The binder covered a largely helical surface of a putative transcriptional regulator from Cyanobacteriota. One side of this patch offered a tyrosine among charged and amide side chains, the other mixed leucines with polar residues, and loops near both ends of the chain lined its rim. All structures and outcomes described here were computed, and experiments might show different effects on binding.

Target sequence: MGSSSRITAGVKKTLSLKQPQVGYLIRELRQLAGLTQEQFALRLGVAYATINRWENARVQPSSLALQQIRAVIDELGESPSPQLREGSRNLLLSYLEIQD

Starting antibody Fv: VH: EVQLVESGPALVKPTQTLTLTCSFSGFSLNTSRVWLSWIRQPPGKALEWLALIVYFDGEDYITYSSSLKTRLTISKDTSKSQVVLTMTNMDPVDTATYYCARMIKERGTPVIYIDLWGRGTLVTVSS VL: QPVLTQPPSASGTPGQRVTISCSGSSSNFEFYFVSWYQQVPGTAPKLLIYGNDKRPSGVPDRFSGSKSATSASLAISGLQSEDEADYYCAAIPSPATGIYVFGGGTKLTVL

Numbering is sequential along each chain rather than by an antibody scheme. Binder residues carry the prefix VH or VL, and unprefixed residues belong to the target.

## Candidate 1: VH K105L

With VH K105L in CDR-H3, the design was predicted to bind far more weakly than the start. The lysine had rested against S94 and hydrogen-bonded to its backbone, a bond that a leucine side chain cannot make. That loss may explain the result, although the altered complex could not be modelled reliably.

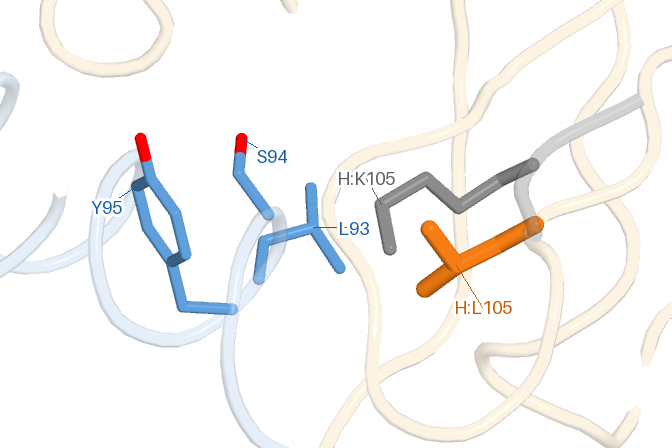
VH K105L near L93, S94 and Y95, with the old side chain gray, the new one orange and target residues blue. Here and below, any dashes link polar atoms that lie close in one sampled model; the text goes by what most predictions agree on, which may be fewer bonds.

## Candidate 2: VH G108E

Predicted binding was unchanged by VH G108E in CDR-H3. Like the glycine, the glutamate only grazed the target around L17, Y95 and E97, and its charge found no steady partner. A backbone hydrogen bond gained between VL A96 and E28 brought no evident benefit, so the starting design was retained.

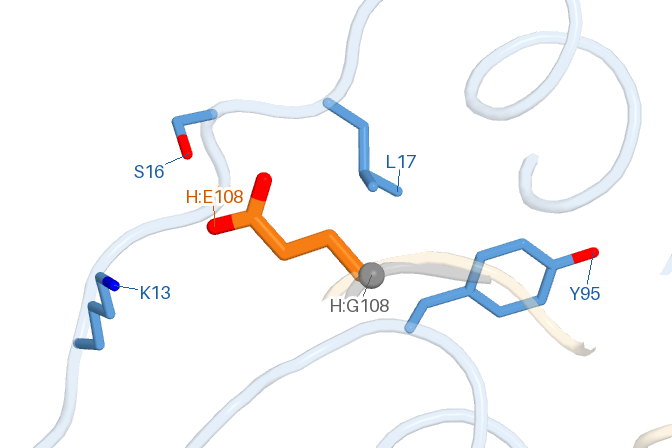
VH G108E with target K13, S16, L17 and Y95.

## Candidate 3: VL G98L

VL G98L in CDR-L3 outperformed the start in silico and became the best design so far. Glycine had scarcely reached N90, whereas leucine packed against it, probably filling vacant space beside the helix. Elsewhere, VH W35 gained contact with L93, and VH D57 hydrogen-bonded to the G10 backbone.

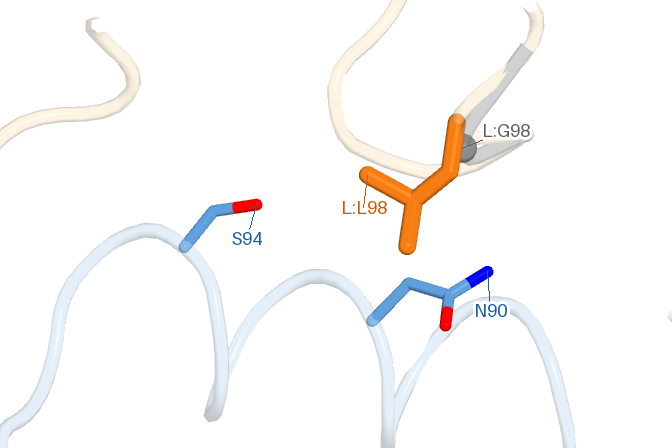
VL G98L with target N90 and S94.

## Candidate 4: VH D57N

The CDR-H2 change VH D57N left predicted binding about the same and was not kept. Aspartate had contacted T8 and hydrogen-bonded to the backbone of A9 and G10. The neutral asparagine merely brushed I7 and V11, and VH F56 lost its contact with V11. This target loop therefore seemed to contribute little.

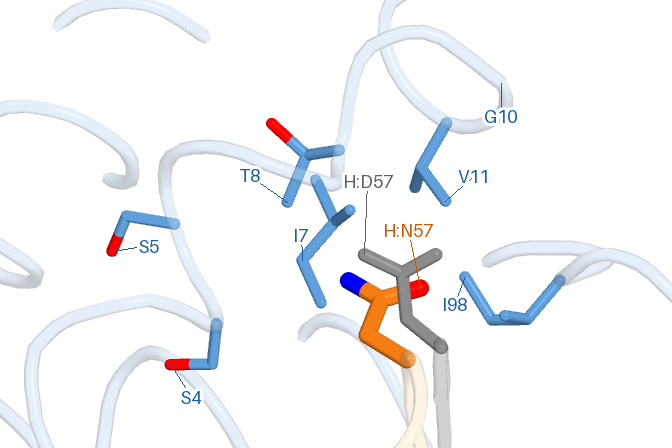
VH D57N with target residues including I7, T8, G10 and V11.

## Candidate 5: VL E30D and VL F31I

Together, VL E30D and VL F31I in CDR-L1 were predicted to stabilize the complex, and both were carried forward. The glutamate had lacked a steady partner, but the shorter aspartate formed a salt bridge with R27. The branched isoleucine preserved the phenylalanine's packing against Y24 and R27 and added E28. VH D57 lost its bonds to A9 and G10. Either change, or both, could have produced the gain.

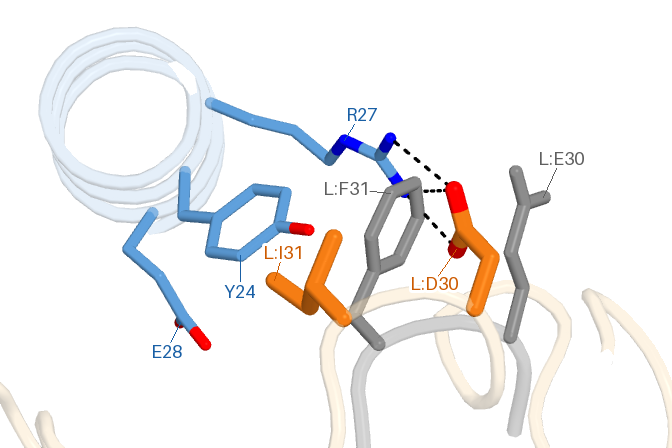
VL E30D and VL F31I with target Y24, R27 and E28.

## Candidate 6: VH I114V

VH I114V in CDR-H3 performed like the best design so far in silico and was not adopted. Neither side chain made lasting contact with the target, consistent with the loss of one carbon having little effect.

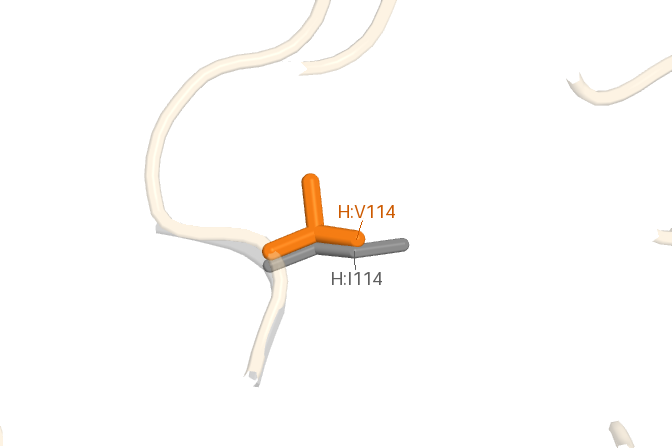
VH I114V, with no target residue near enough to show.

## Candidate 7: VL N28L

Predicted binding was reduced by VL N28L in CDR-L1, and the change was discarded. The asparagine had hydrogen-bonded to R27 and Q31. Leucine, similar in size but lacking the amide, only skimmed these residues and E28, while VL I31 lost its packing against R27. This polar patch appeared to need a hydrogen-bonding partner.

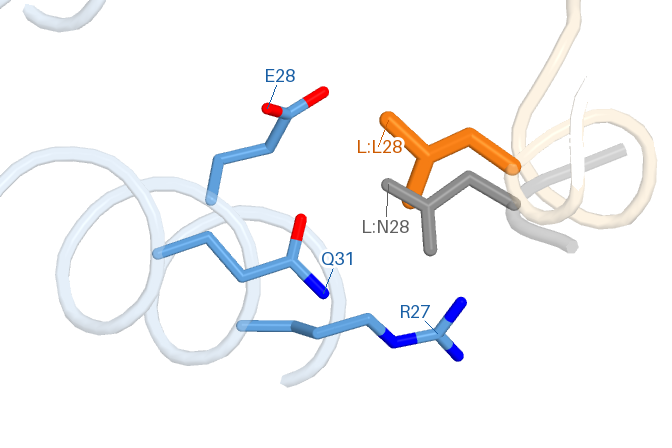
VL N28L with target R27, E28 and Q31.

## Candidate 8: VH T31I

VH T31I in CDR-H1 made no appreciable difference to predicted binding and was set aside. Isoleucine lay against D100, which threonine had hardly reached, but a charged terminal residue probably offers little to a hydrophobic group. VH F56 exchanged contact with L92 for I7, and VH D57 regained its bond to G10.

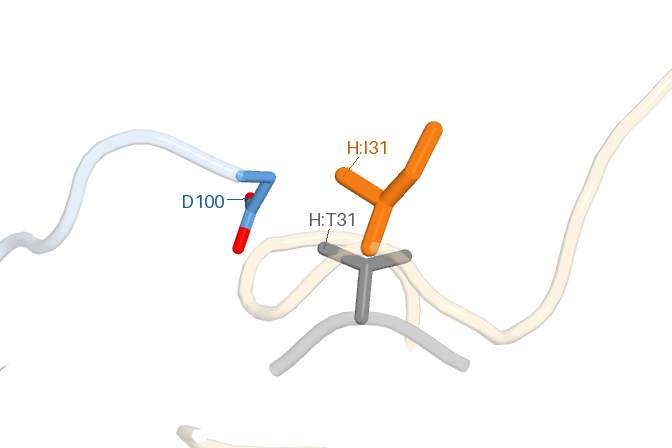
VH T31I with target D100.

## Candidate 9: VL L98P

With VL L98P in CDR-L3, predicted binding held level, and the leucine stayed. Proline also packed against N90, suggesting that more than one nonpolar shape could fill this space. VL P95 gained contact with S94 and VL A96 with G87, while VH F56 lost L92.

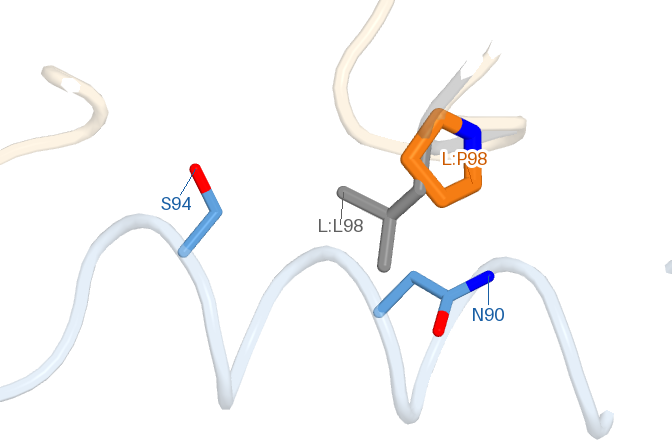
VL L98P with target N90 and S94.

## Candidate 10: VH K105R and VL I31F

The combination of VH K105R and the reversion VL I31F underperformed in silico and was dropped. Arginine extended the lysine's hydrogen bonding from the S94 backbone to those of L93 and L96. VH G108 also gained a backbone bond to E97, and VL L98 reached L93. Phenylalanine, however, lacked the isoleucine's contact with E28. The added bonds did not ensure a better design, although neither change could be blamed individually.

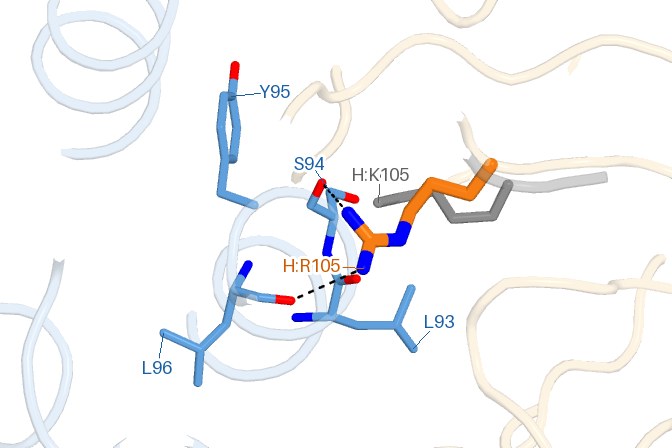
VH K105R with target L93, S94, Y95 and L96.

## Candidate 11: VL I31Y and VL L98S

A design carrying VL I31Y and VL L98S was predicted to bind more weakly and was not retained. Tyrosine contacted Y24 and R27 but not E28, and VL N28 lost its hydrogen bond to R27. The small, polar serine gave up most of the leucine's contact with N90. Losses at either site could have been responsible.

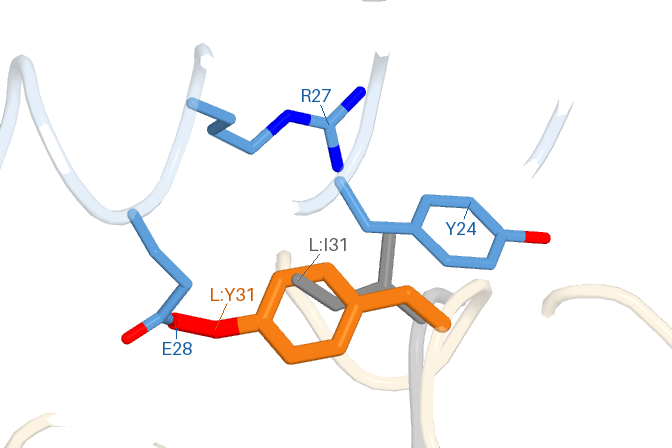
VL I31Y with target Y24, R27 and E28.

## Candidate 12: VH Y61M

VH Y61M in CDR-H2 was predicted neither to stabilize nor to destabilize the complex, and the tyrosine remained. The flexible methionine kept the ring's contact with R89 and added N90 and L93, while the VH F56 backbone hydrogen-bonded to R89. The contacts did not explain the lack of benefit.

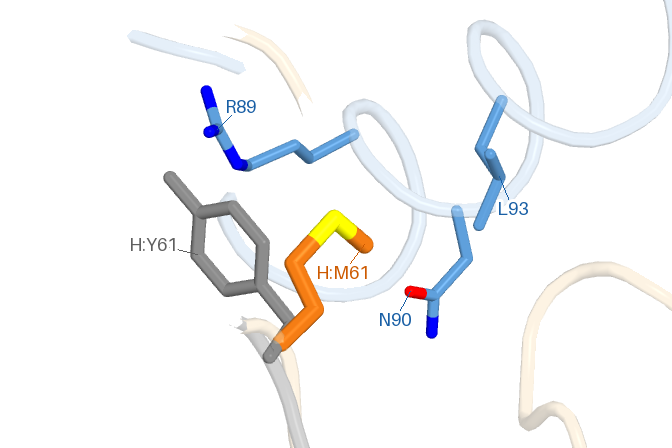
VH Y61M with target R89, N90 and L93.

## Candidate 13: VL P95M

The modelled interface improved with VL P95M in CDR-L3, which joined the best design so far. Methionine retained the proline's packing against E28 and Y95, reached S94 and formed a backbone hydrogen bond to E28. Replacing proline frees a backbone NH, so both main chain and side chain may have helped. Elsewhere, VH F56 gained contact with T8 and VH P110 with Q21, and VH D57 bonded to the A9 backbone.

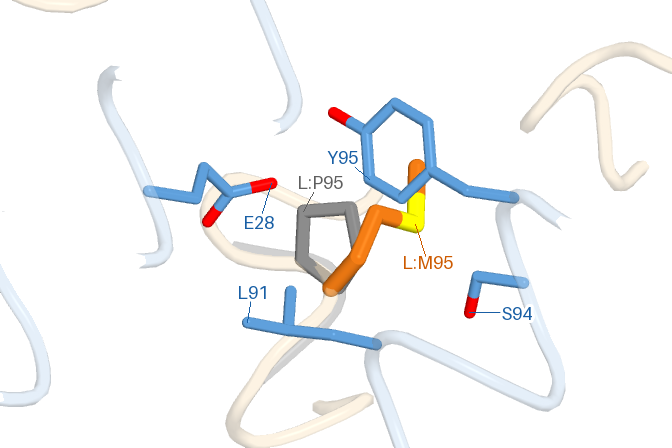
VL P95M with target E28, L91, S94 and Y95.

## Candidate 14: VL F33Y

Predicted binding was essentially unchanged by VL F33Y in CDR-L1, which was not kept. The ring still lay against Y24, and its new hydroxyl hydrogen-bonded to Q21. That bond may only have replaced similar ones with water.

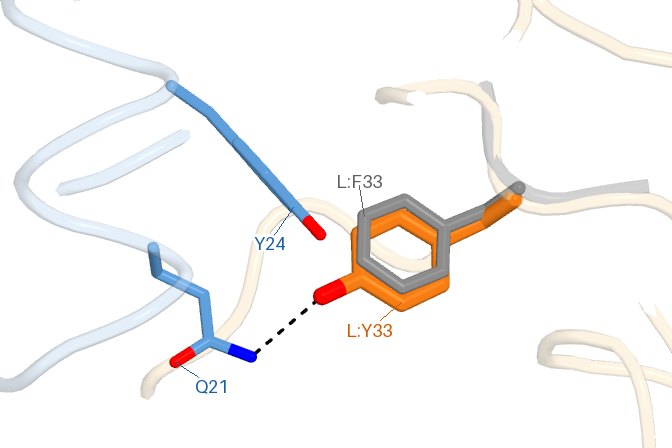
VL F33Y with target Q21 and Y24.

## Candidate 15: VH P110F and VL A96V

When VH P110F in CDR-H3 was paired with VL A96V in CDR-L3, the modelled interface deteriorated, and the pair was rejected. Phenylalanine kept the proline's contacts with S94 and Y95 but traded Q21 for Y24. Valine kept the alanine's contact with L91 and backbone bond to N90 but traded G87 for L32. VH F56 lost contact with T8 and V11. This comparison alone could not separate the two changes.

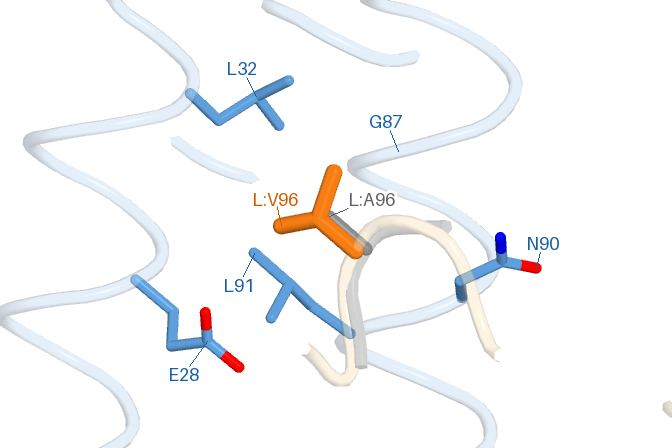
VL A96V with target E28, L32, G87, N90 and L91.

## Candidate 16: VL S27A

VL S27A in CDR-L1 was neutral in silico and was not adopted. Both residues sat at the fringe of R27, so the hydroxyl seemed dispensable. VH F56 and VH D57 lost contact with T8, and the latter its bond to A9, again at no apparent cost.

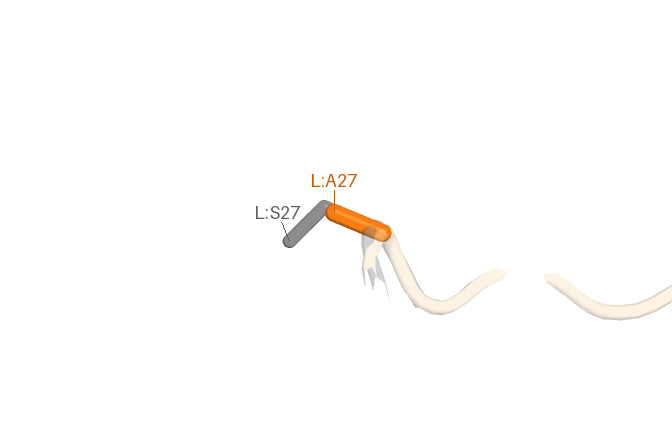
VL S27A, with no target residue within drawing range.

## Candidate 17: VL A96V

On its own, VL A96V left predicted binding unchanged and was not carried forward. Valine again swapped G87 for L32 while preserving the interactions with N90 and L91. VL M95 lost its packing against E28, as did VH F56 and VH D57 against T8. Since valine was tolerated, the decline in candidate 15 probably arose from VH P110F, alone or in combination, perhaps through added bulk or lost loop rigidity.

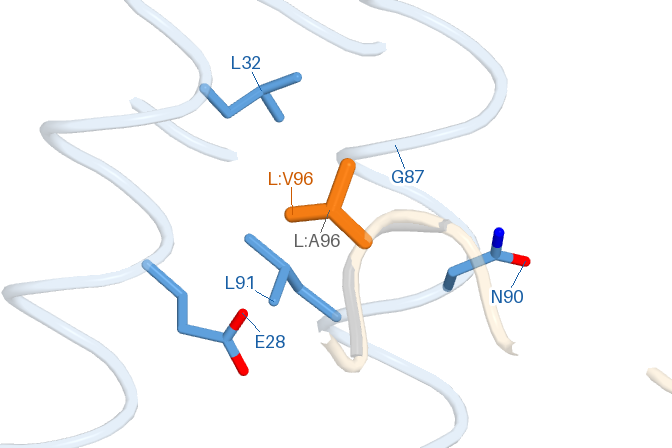
VL A96V alone, with target E28, L32, G87, N90 and L91.

## The final design and the target's preferences

The best design overall was candidate 13, which carried VL E30D, VL F31I, VL P95M and VL G98L and was predicted to bind far more tightly than the start.

Final sequence: VH: EVQLVESGPALVKPTQTLTLTCSFSGFSLNTSRVWLSWIRQPPGKALEWLALIVYFDGEDYITYSSSLKTRLTISKDTSKSQVVLTMTNMDPVDTATYYCARMIKERGTPVIYIDLWGRGTLVTVSS VL: QPVLTQPPSASGTPGQRVTISCSGSSSNFDIYFVSWYQQVPGTAPKLLIYGNDKRPSGVPDRFSGSKSATSASLAISGLQSEDEADYYCAAIPSMATLIYVFGGGTKLTVL

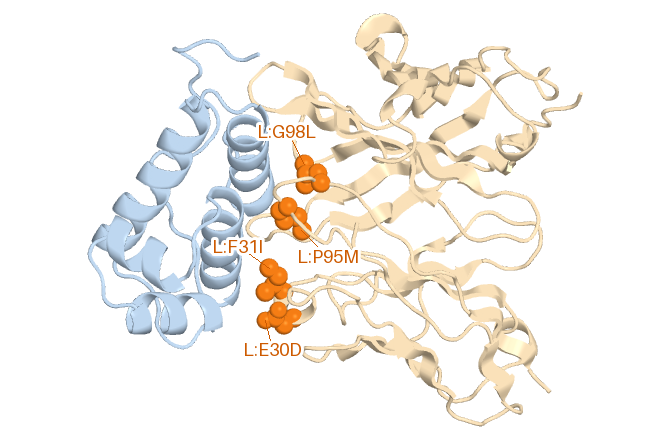
The final complex, with the target pale blue, the binder pale orange and side chains differing from the start as orange spheres.

Along the helix bearing Y24, R27, E28 and Q31, the predictions favored a hydrogen-bonding amide at VL 28 and, as a pair, a short acid at VL 30 with a branched aliphatic residue at VL 31. Either phenylalanine or tyrosine served at VL 33. In CDR-L3, they favored methionine at VL 95, spanning E28, S94 and Y95, and a nonpolar residue against N90 at VL 98. In CDR-H3, they favored keeping lysine at VH 105, beside the S94 backbone, and probably proline at VH 110.

The predictions argued against leucine in place of the hydrogen-bonding residues at VH 105 and VL 28. Aromatic residues at VL 31, serine at VL 98 and arginine at VH 105 were also suspect, though only on the evidence of paired changes. Extra contacts with the target's N-terminal loop or C-terminal residue offered little predicted return.